The target is a bacterial DNA-binding protein.

Target sequence: MAGLEPAHGDEILTIKEVAANLRLAARTLRQWADVGIIPAFKLGRQWRFRRTDIENWLRGGADRRKFDG

Starting minibinder sequence: SEETRRIVSDLLIKFAEYAMKGYSEKEIEKKLKEEFKDDEEYVDLLMKFMKENGIKAKDIKKNFYKYFEEFLEYADKKLEENQ

Here is the predicted structure of the unmutated complex.
């Protein structure tokens, strides 16, 4: 459940993992990904999420700016 | 409730989609009421929530999860008051 612990930011997450963390039904998260509301990419037919992209998105921006320190 | 979370999510997704297409807030409100006929009270609550907080249509997508949670809490409170 609290699987978005800190650490390295390159972990790849599934629909199930992200939906649980955000307290969303999987269907809802899939809809958000389909529309482009949440940063996601497809691996085959399945949505996948980069942990750092989700963390940045949650911190207050749909704008995924790069941060080089 | 889960039902409230689903309705709020569906509503905000459609709002964001229409806003990205360039529809005015008045046009979006009208479209949402037609699409959410059984849940028109949620459309009214969303418009009120945005007005009270100075939120513009263009802002919804930029802070989607934040507004989803804030509006959900707002709607829960308003619907509870109506009991």
């Amino acid at each position: 459940m609290a699987g978005l612990e800190p650490a390295h930011g390159d972990e790849i997450l599934t629909i199930k993992e992200v939906a649980a963390n955000l307290r969303l039904a999987a269907r809802t998260l899939r809809q958000w990904a389909d529309v482009g509301i949440i940063p996601a990419f497809k691996l085959g037919r399945q949505w996948r999420f980069r942990r750092t992209d989700i963390e940045n998105w949650l911190r207050g921006g749909a704008d995924r700016r790069k941060f080089d320190g | 409730s889960e039902e409230t979370r689903r309705i709020v999510s569906d509503l905000l997704i459609k709002f964001a989609e229409y806003a990205m297409k360039g529809y005015s807030e008045k046009e979006i409100e009208k479209k949402l009421k037609e699409e959410f006929k059984d849940d028109e009270e949620y459309v009214d609550l969303l418009m009120k929530f945005m007005k009270e907080n100075g939120i513009k249509a263009k802002d919804i997508k930029k802070n989607f999860y934040k507004y989803f949670e804030e509006f959900l809490e707002y709607a829960d409170k308003k619907l509870e008051e109506n009991q």

All structures and outcomes here are computer predictions, and none has been checked by experiment.

## Mutant 1: F68L and E69S

Q: In the binder's fifth helix, F68 rests against target L24 and W32, while E69 has no lasting contact. What do F68L and E69S do together?

A: They are predicted to weaken binding greatly, and the starting design remains the parent. The mutant cannot be placed reliably on the target. Leucine may be too small and the wrong shape to replace a flat ring beside W32, though the paired mutations cannot be judged separately.

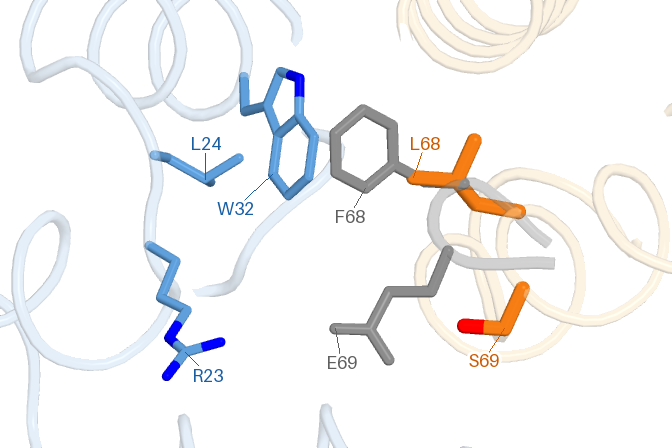
F68L and E69S near target R23, L24 and W32, with old side chains in gray, new ones in orange and target residues in blue. Each close-up shows one of several predicted models, with close polar atoms joined by dashes; some don't hold up in repeat predictions, and the text doesn't count them.

## Mutant 2: F68Y

Q: What happens when F68Y adds a hydroxyl to the binder ring that lies against target L24 and W32?

A: The modelled interface improves, and this mutant becomes the parent. Y68 keeps both contacts. In the binder's first helix, D10 gains a hydrogen bond to target Q31 and I13 also meets Q31, while E17 leaves target V35. Binder R5 loses its hydrogen bond to the backbone of target R23, along with the close approach of their positive charges. Tyrosine probably preserves the aromatic fit while letting the binder settle a little differently.

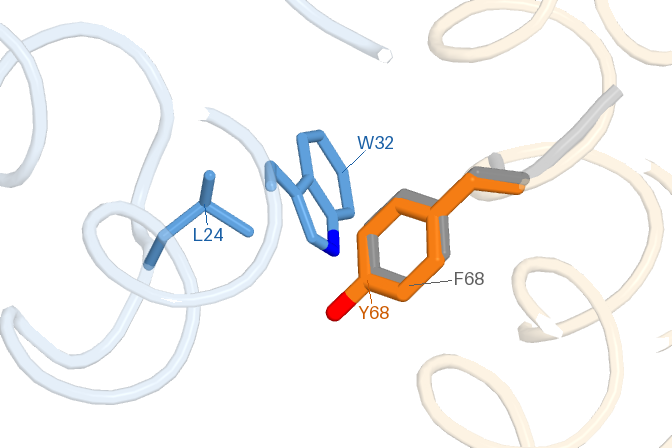
F68Y with target L24 and W32.

## Mutant 3: S9Y and F64W

Q: Binder S9, in the first helix, hydrogen-bonds to target W32. F64, in the fifth, sits against W32, I37 and W57. How does the design fare with S9Y and F64W?

A: The pair is computed to be highly unfavorable and is dropped. No dependable bound arrangement emerges. Both mutations add bulk around the same target tryptophan, so crowding is plausible, but either could be responsible.

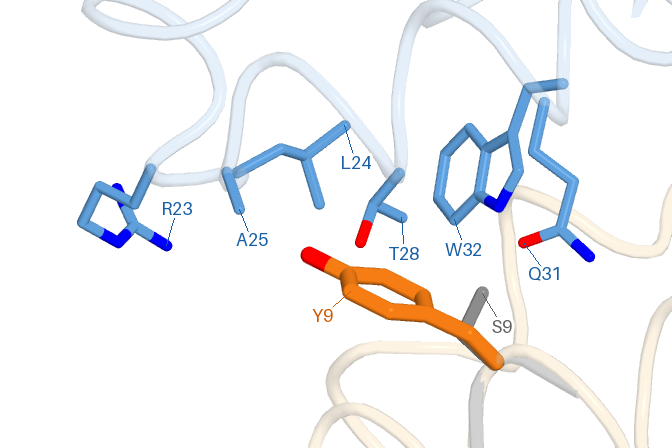
S9Y, laid onto the parent's pose, with target R23, L24, A25, T28, Q31 and W32.

## Mutant 4: Y65H

Q: Y65, in the binder's fifth helix, hydrogen-bonds to the backbone of target L22 and nestles among L22, W32, W57 and L58. What is the effect of Y65H?

A: It is predicted to weaken binding, so Y65 stays. H65 retains all those contacts and adds target L24, and binder S9 gains a hydrogen bond to target Q31. The contacts alone therefore do not explain the result. A smaller, more polar ring may simply suit these leucines and tryptophans less well.

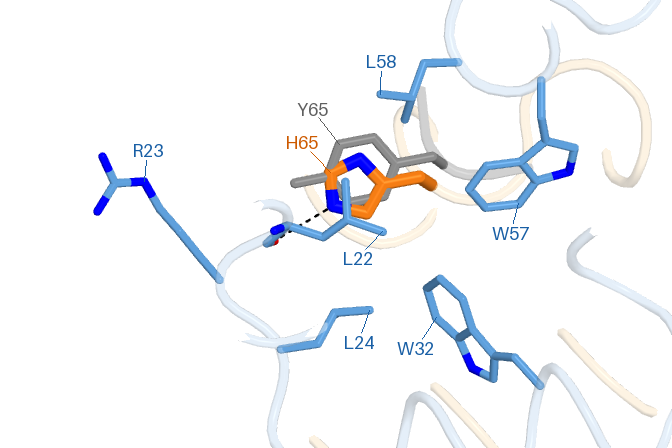
Y65H with target L22, R23, L24, W32, W57 and L58.

## Mutant 5: K62H and Y68L

Q: K62, in the binder's fourth helix, only grazes target G60 and G61, while Y68 covers L24 and W32. What follows from K62H and Y68L?

A: The modelled interface deteriorates sharply, and the parent is kept. The binder's position on the target becomes uncertain. Mutant 1 also had leucine at 68 and behaved this way, which suggests that the position needs an aromatic ring, although leucine is never tested alone.

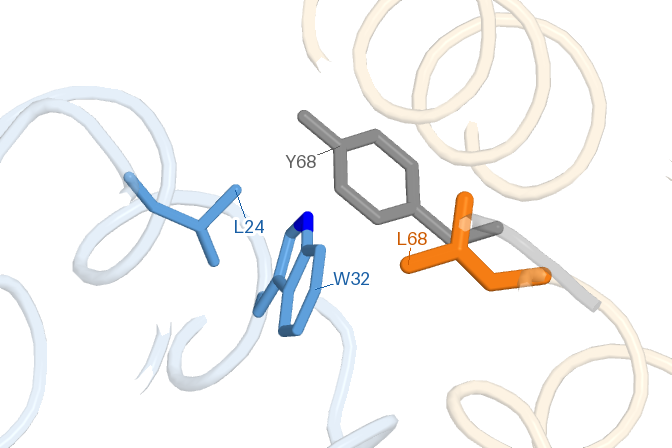
Y68L with target L24 and W32.

## Mutant 6: A16S and F64L

Q: A16, in the binder's first helix, lightly brushes target I37, and F64 lies against W32, I37 and W57. What do A16S and F64L bring?

A: Together they are predicted to weaken binding severely, and neither is retained. The prediction gives no trustworthy placement. Leucine may fill the space beside the target's tryptophans poorly, and a polar serine next to I37 could add to the cost.

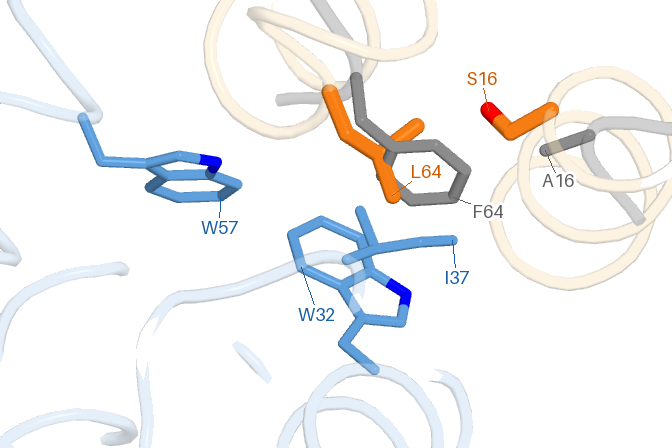
F64L and A16S with target W32, I37 and W57.

## Mutant 7: R5T

Q: R5, early in the binder's first helix, now makes only glancing contact with target R23. How does R5T affect the design?

A: Predicted binding is essentially unchanged, and the parent keeps R5. T5 has no persistent contact with the target. Since the arginine has already largely withdrawn from R23, there is probably little attraction to lose or repulsion to relieve.

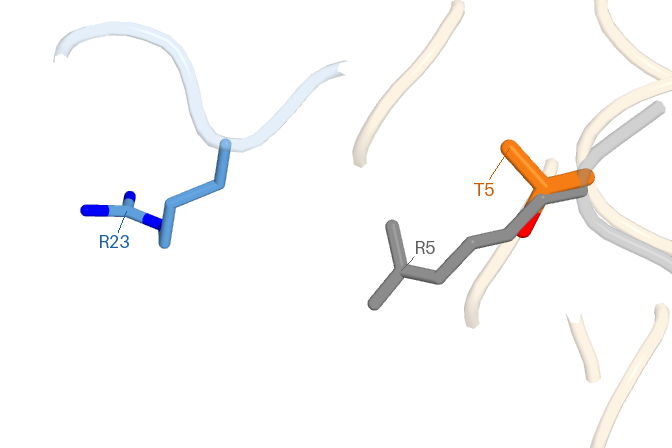
R5T with target R23.

## Mutant 8: K61L

Q: K61, in the binder's fourth helix, skims target G36 and I37. What comes of replacing its charged side chain through K61L?

A: The mutation is computed to be unfavorable and is set aside. L61 makes only faint contact with I37. Binder E17 regains target V35, but D10 loses its hydrogen bond to target Q31. Leucine seems to win no real hydrophobic packing at this edge, and the accompanying shift in the first helix may account for the loss.

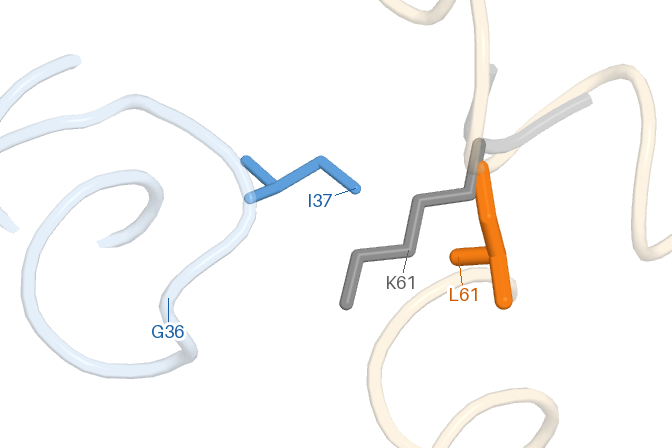
K61L with target G36 and I37.

## Mutant 9: N63H and E69M

Q: N63, in the loop before the binder's fifth helix, just reaches target G60. E69 forms a salt bridge with target R23 in the current parent. What is the result of N63H and E69M?

A: The pair is predicted to strengthen binding, and this mutant becomes the parent. H63 lightly contacts target R59, G60 and A62, while M69 gives up the salt bridge and brushes L22, R23 and L24. Binder S9 gains a hydrogen bond to target Q31, Y65 reaches L24, and I13 leaves W32.

An exposed salt bridge often contributes little because water competes for both charges, and methionine may usefully extend the nonpolar surface toward the target's leucines. Neither mutation can take the credit alone.

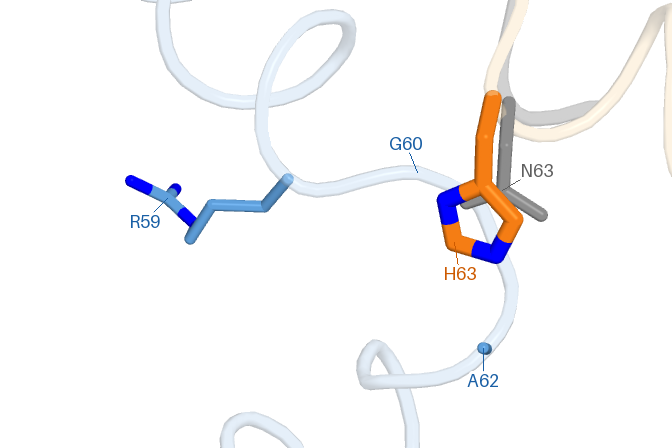
N63H with target R59, G60 and A62.

## Mutant 10: K62I and F64M

Q: Binder K62 sits at the fringe of target G60 and G61, and F64 now rests on W32 and I37. How do K62I and F64M turn out?

A: The modelled interface deteriorates greatly, leaving the parent in place. I62 presses against G60, M64 keeps W32 and I37, and binder I13 returns to W32, so lost contacts are not the explanation. A flexible methionine may reach the same neighbors as phenylalanine without matching its broad, rigid face, though K62I could also contribute.

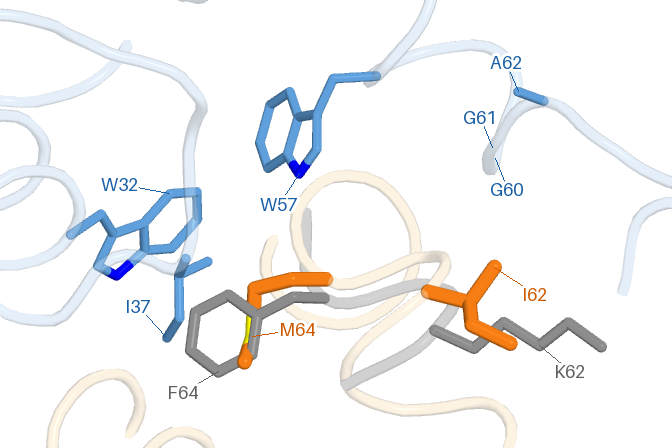
F64M and K62I with target W32, I37, W57, G60, G61 and A62.

## Mutant 11: R6G and F64M

Q: R6, in the binder's first helix, has no regular partner on the target, whereas F64 contacts W32 and I37. What happens with R6G and F64M?

A: This combination is computed to be strongly unfavorable and is discarded. G6 stays clear of the target and M64 keeps the phenylalanine's neighbors, but binder I13 loses target V35. The missing ring is again a suspect. Glycine also tends to destabilize helices and might loosen the one carrying I13.

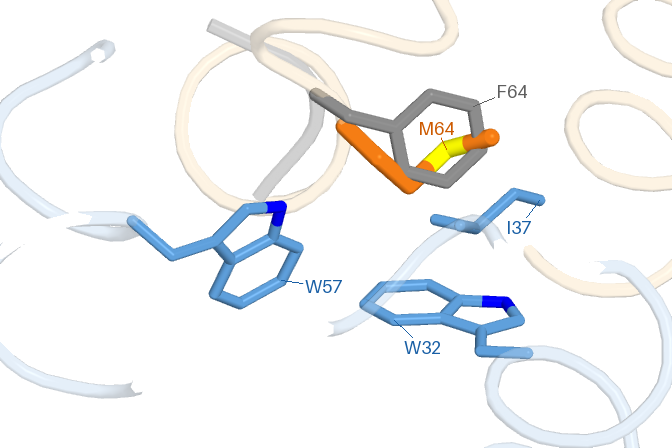
F64M with target W32, I37 and W57.

## Mutant 12: M20R

Q: M20, in the binder's first helix, makes no consistent contact with the target. What does a positive charge do here, through M20R?

A: The modelled interface is about as good as before, and the parent stands. R20 finds no partner either. The position probably lies too far from the target for this change in chemistry to matter.

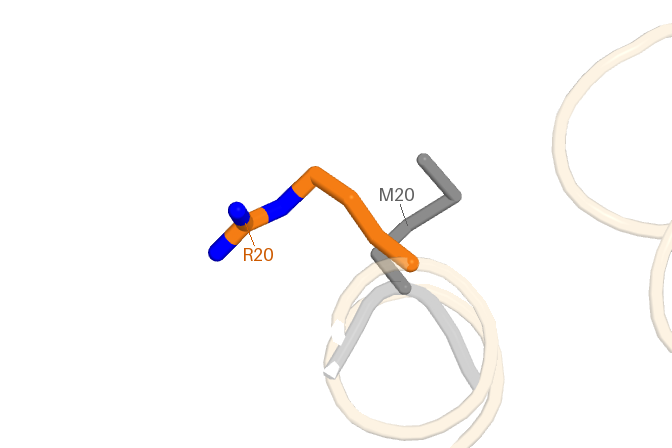
M20R, with no target residue close enough to be drawn.

## Mutant 13: K62E and F64M

Q: Binder K62 grazes target G60 and G61, and F64 leans on W32 and I37. What if K62E reverses the charge of one while F64M replaces the ring of the other?

A: A large drop in binding is predicted, so neither is carried forward. E62 brushes only G61, and M64 still meets W32 and I37. F64M has now fared badly with several different partners, which points to methionine as a shared cause without isolating it.

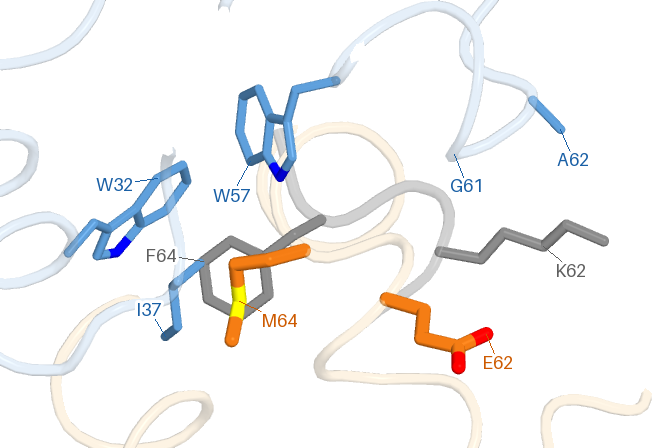
F64M and K62E with target W32, I37, W57, G61 and A62.

## Mutant 14: I13V

Q: I13, in the binder's first helix, fits against target Q31 and V35. What is the effect of shortening it by one carbon with I13V?

A: The change is computed to be unfavorable, and I13 is kept. V13 still contacts V35 but no longer Q31. Isoleucine's extra carbon probably gives a fuller fit against this target helix.

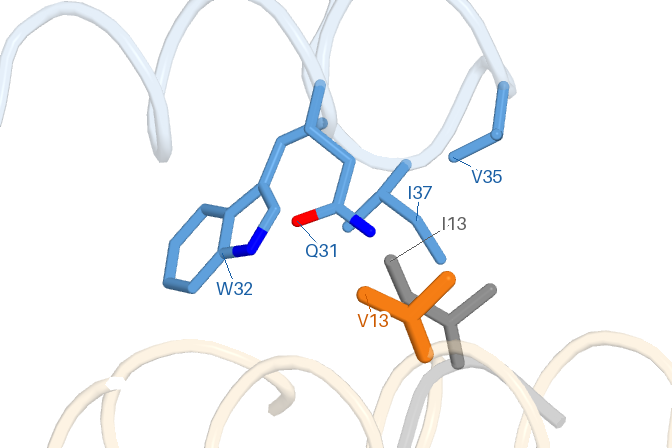
I13V with target Q31, W32, V35 and I37.

## Mutant 15: I13V and F64M

Q: Binder I13 contacts target Q31 and V35, and F64 contacts W32 and I37. How do I13V and F64M behave in combination?

A: The modelled interface deteriorates, though less than in the other F64M mutants, and the parent is unchanged. V13 reaches Q31, V35 and I37, while M64 holds W32 and I37. Valine can evidently touch Q31, so its drawback may be looser packing in general. The contacts do not show why this pairing is milder, and the other F64M partners may have carried costs of their own.

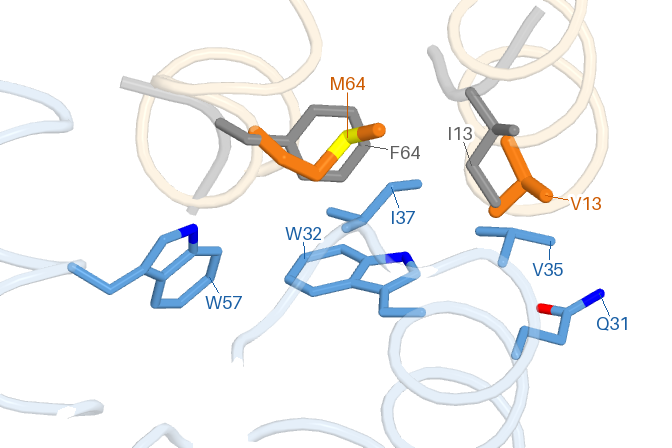
I13V and F64M with target Q31, W32, V35, I37 and W57.

## Mutant 16: K30E and K62E

Q: K30, in the binder's second helix, has no stable contact with the target, and K62 skirts target G60 and G61. What do the charge reversals K30E and K62E produce?

A: They are predicted to weaken binding and are not adopted. E30 remains out of contact, while E62 brushes target G60, G61 and D63. Bringing a negative charge near that aspartate may cause repulsion, but an indirect effect of K30E cannot be excluded.

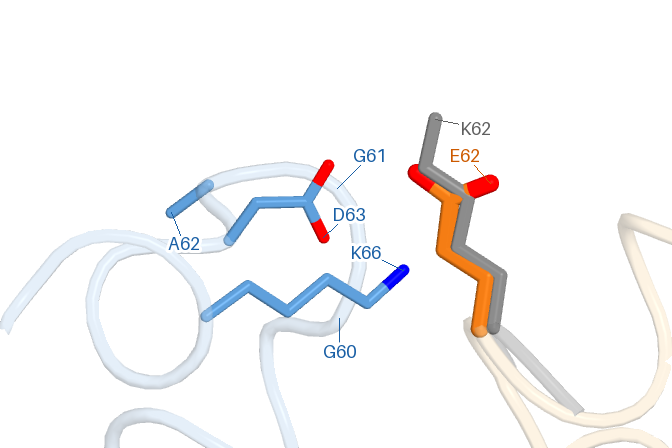
K62E with target G60, G61, A62, D63 and K66.

## What the target wants

The best design is mutant 9, which carries F68Y, N63H and E69M. Its interface is confidently modelled, and it is predicted to bind much more strongly than the starting design.

Final sequence: SEETRRIVSDLLIKFAEYAMKGYSEKEIEKKLKEEFKDDEEYVDLLMKFMKENGIKAKDIKKHFYKYYMEFLEYADKKLEENQ

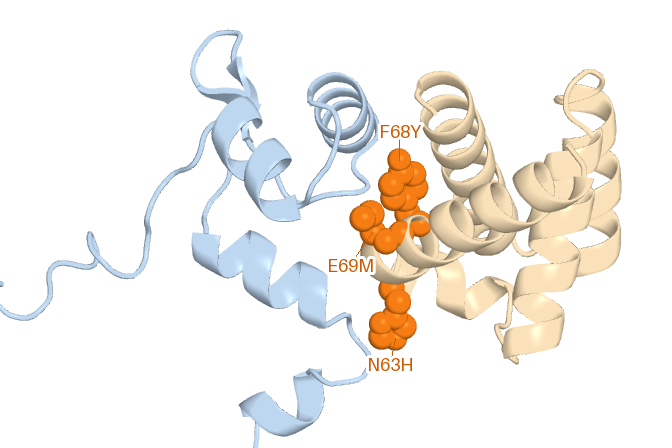
The whole final complex, with the target in pale blue, the binder in pale orange and side chains that differ from the start as orange spheres.

The predictions favor aromatic side chains on the binder's fifth helix, gathered around target W32. F64 covers W32 and I37, and every mutant that replaces it, always alongside another mutation, fares worse. Y65 hydrogen-bonds to the backbone of target L22 and lies among L22, L24, W32, W57 and L58, where it outperforms histidine. At 68, against target L24 and W32, tyrosine is preferred to phenylalanine.

The binder's first helix supplies the rest. The small, polar S9 hydrogen-bonds to target Q31 and W32, D10 hydrogen-bonds to Q31, and I13 fits Q31 and V35 better than valine does. At the rim, H63 and M69 are favored as a pair, even at the price of a salt bridge, while the mutations tried at binder positions 5 and 20 make little difference.

The predictions argue against trading the central rings for leucine or methionine, enlarging binder positions 9 and 64 together, or putting leucine at 61. They also favor keeping K62, although its replacements all come with other mutations.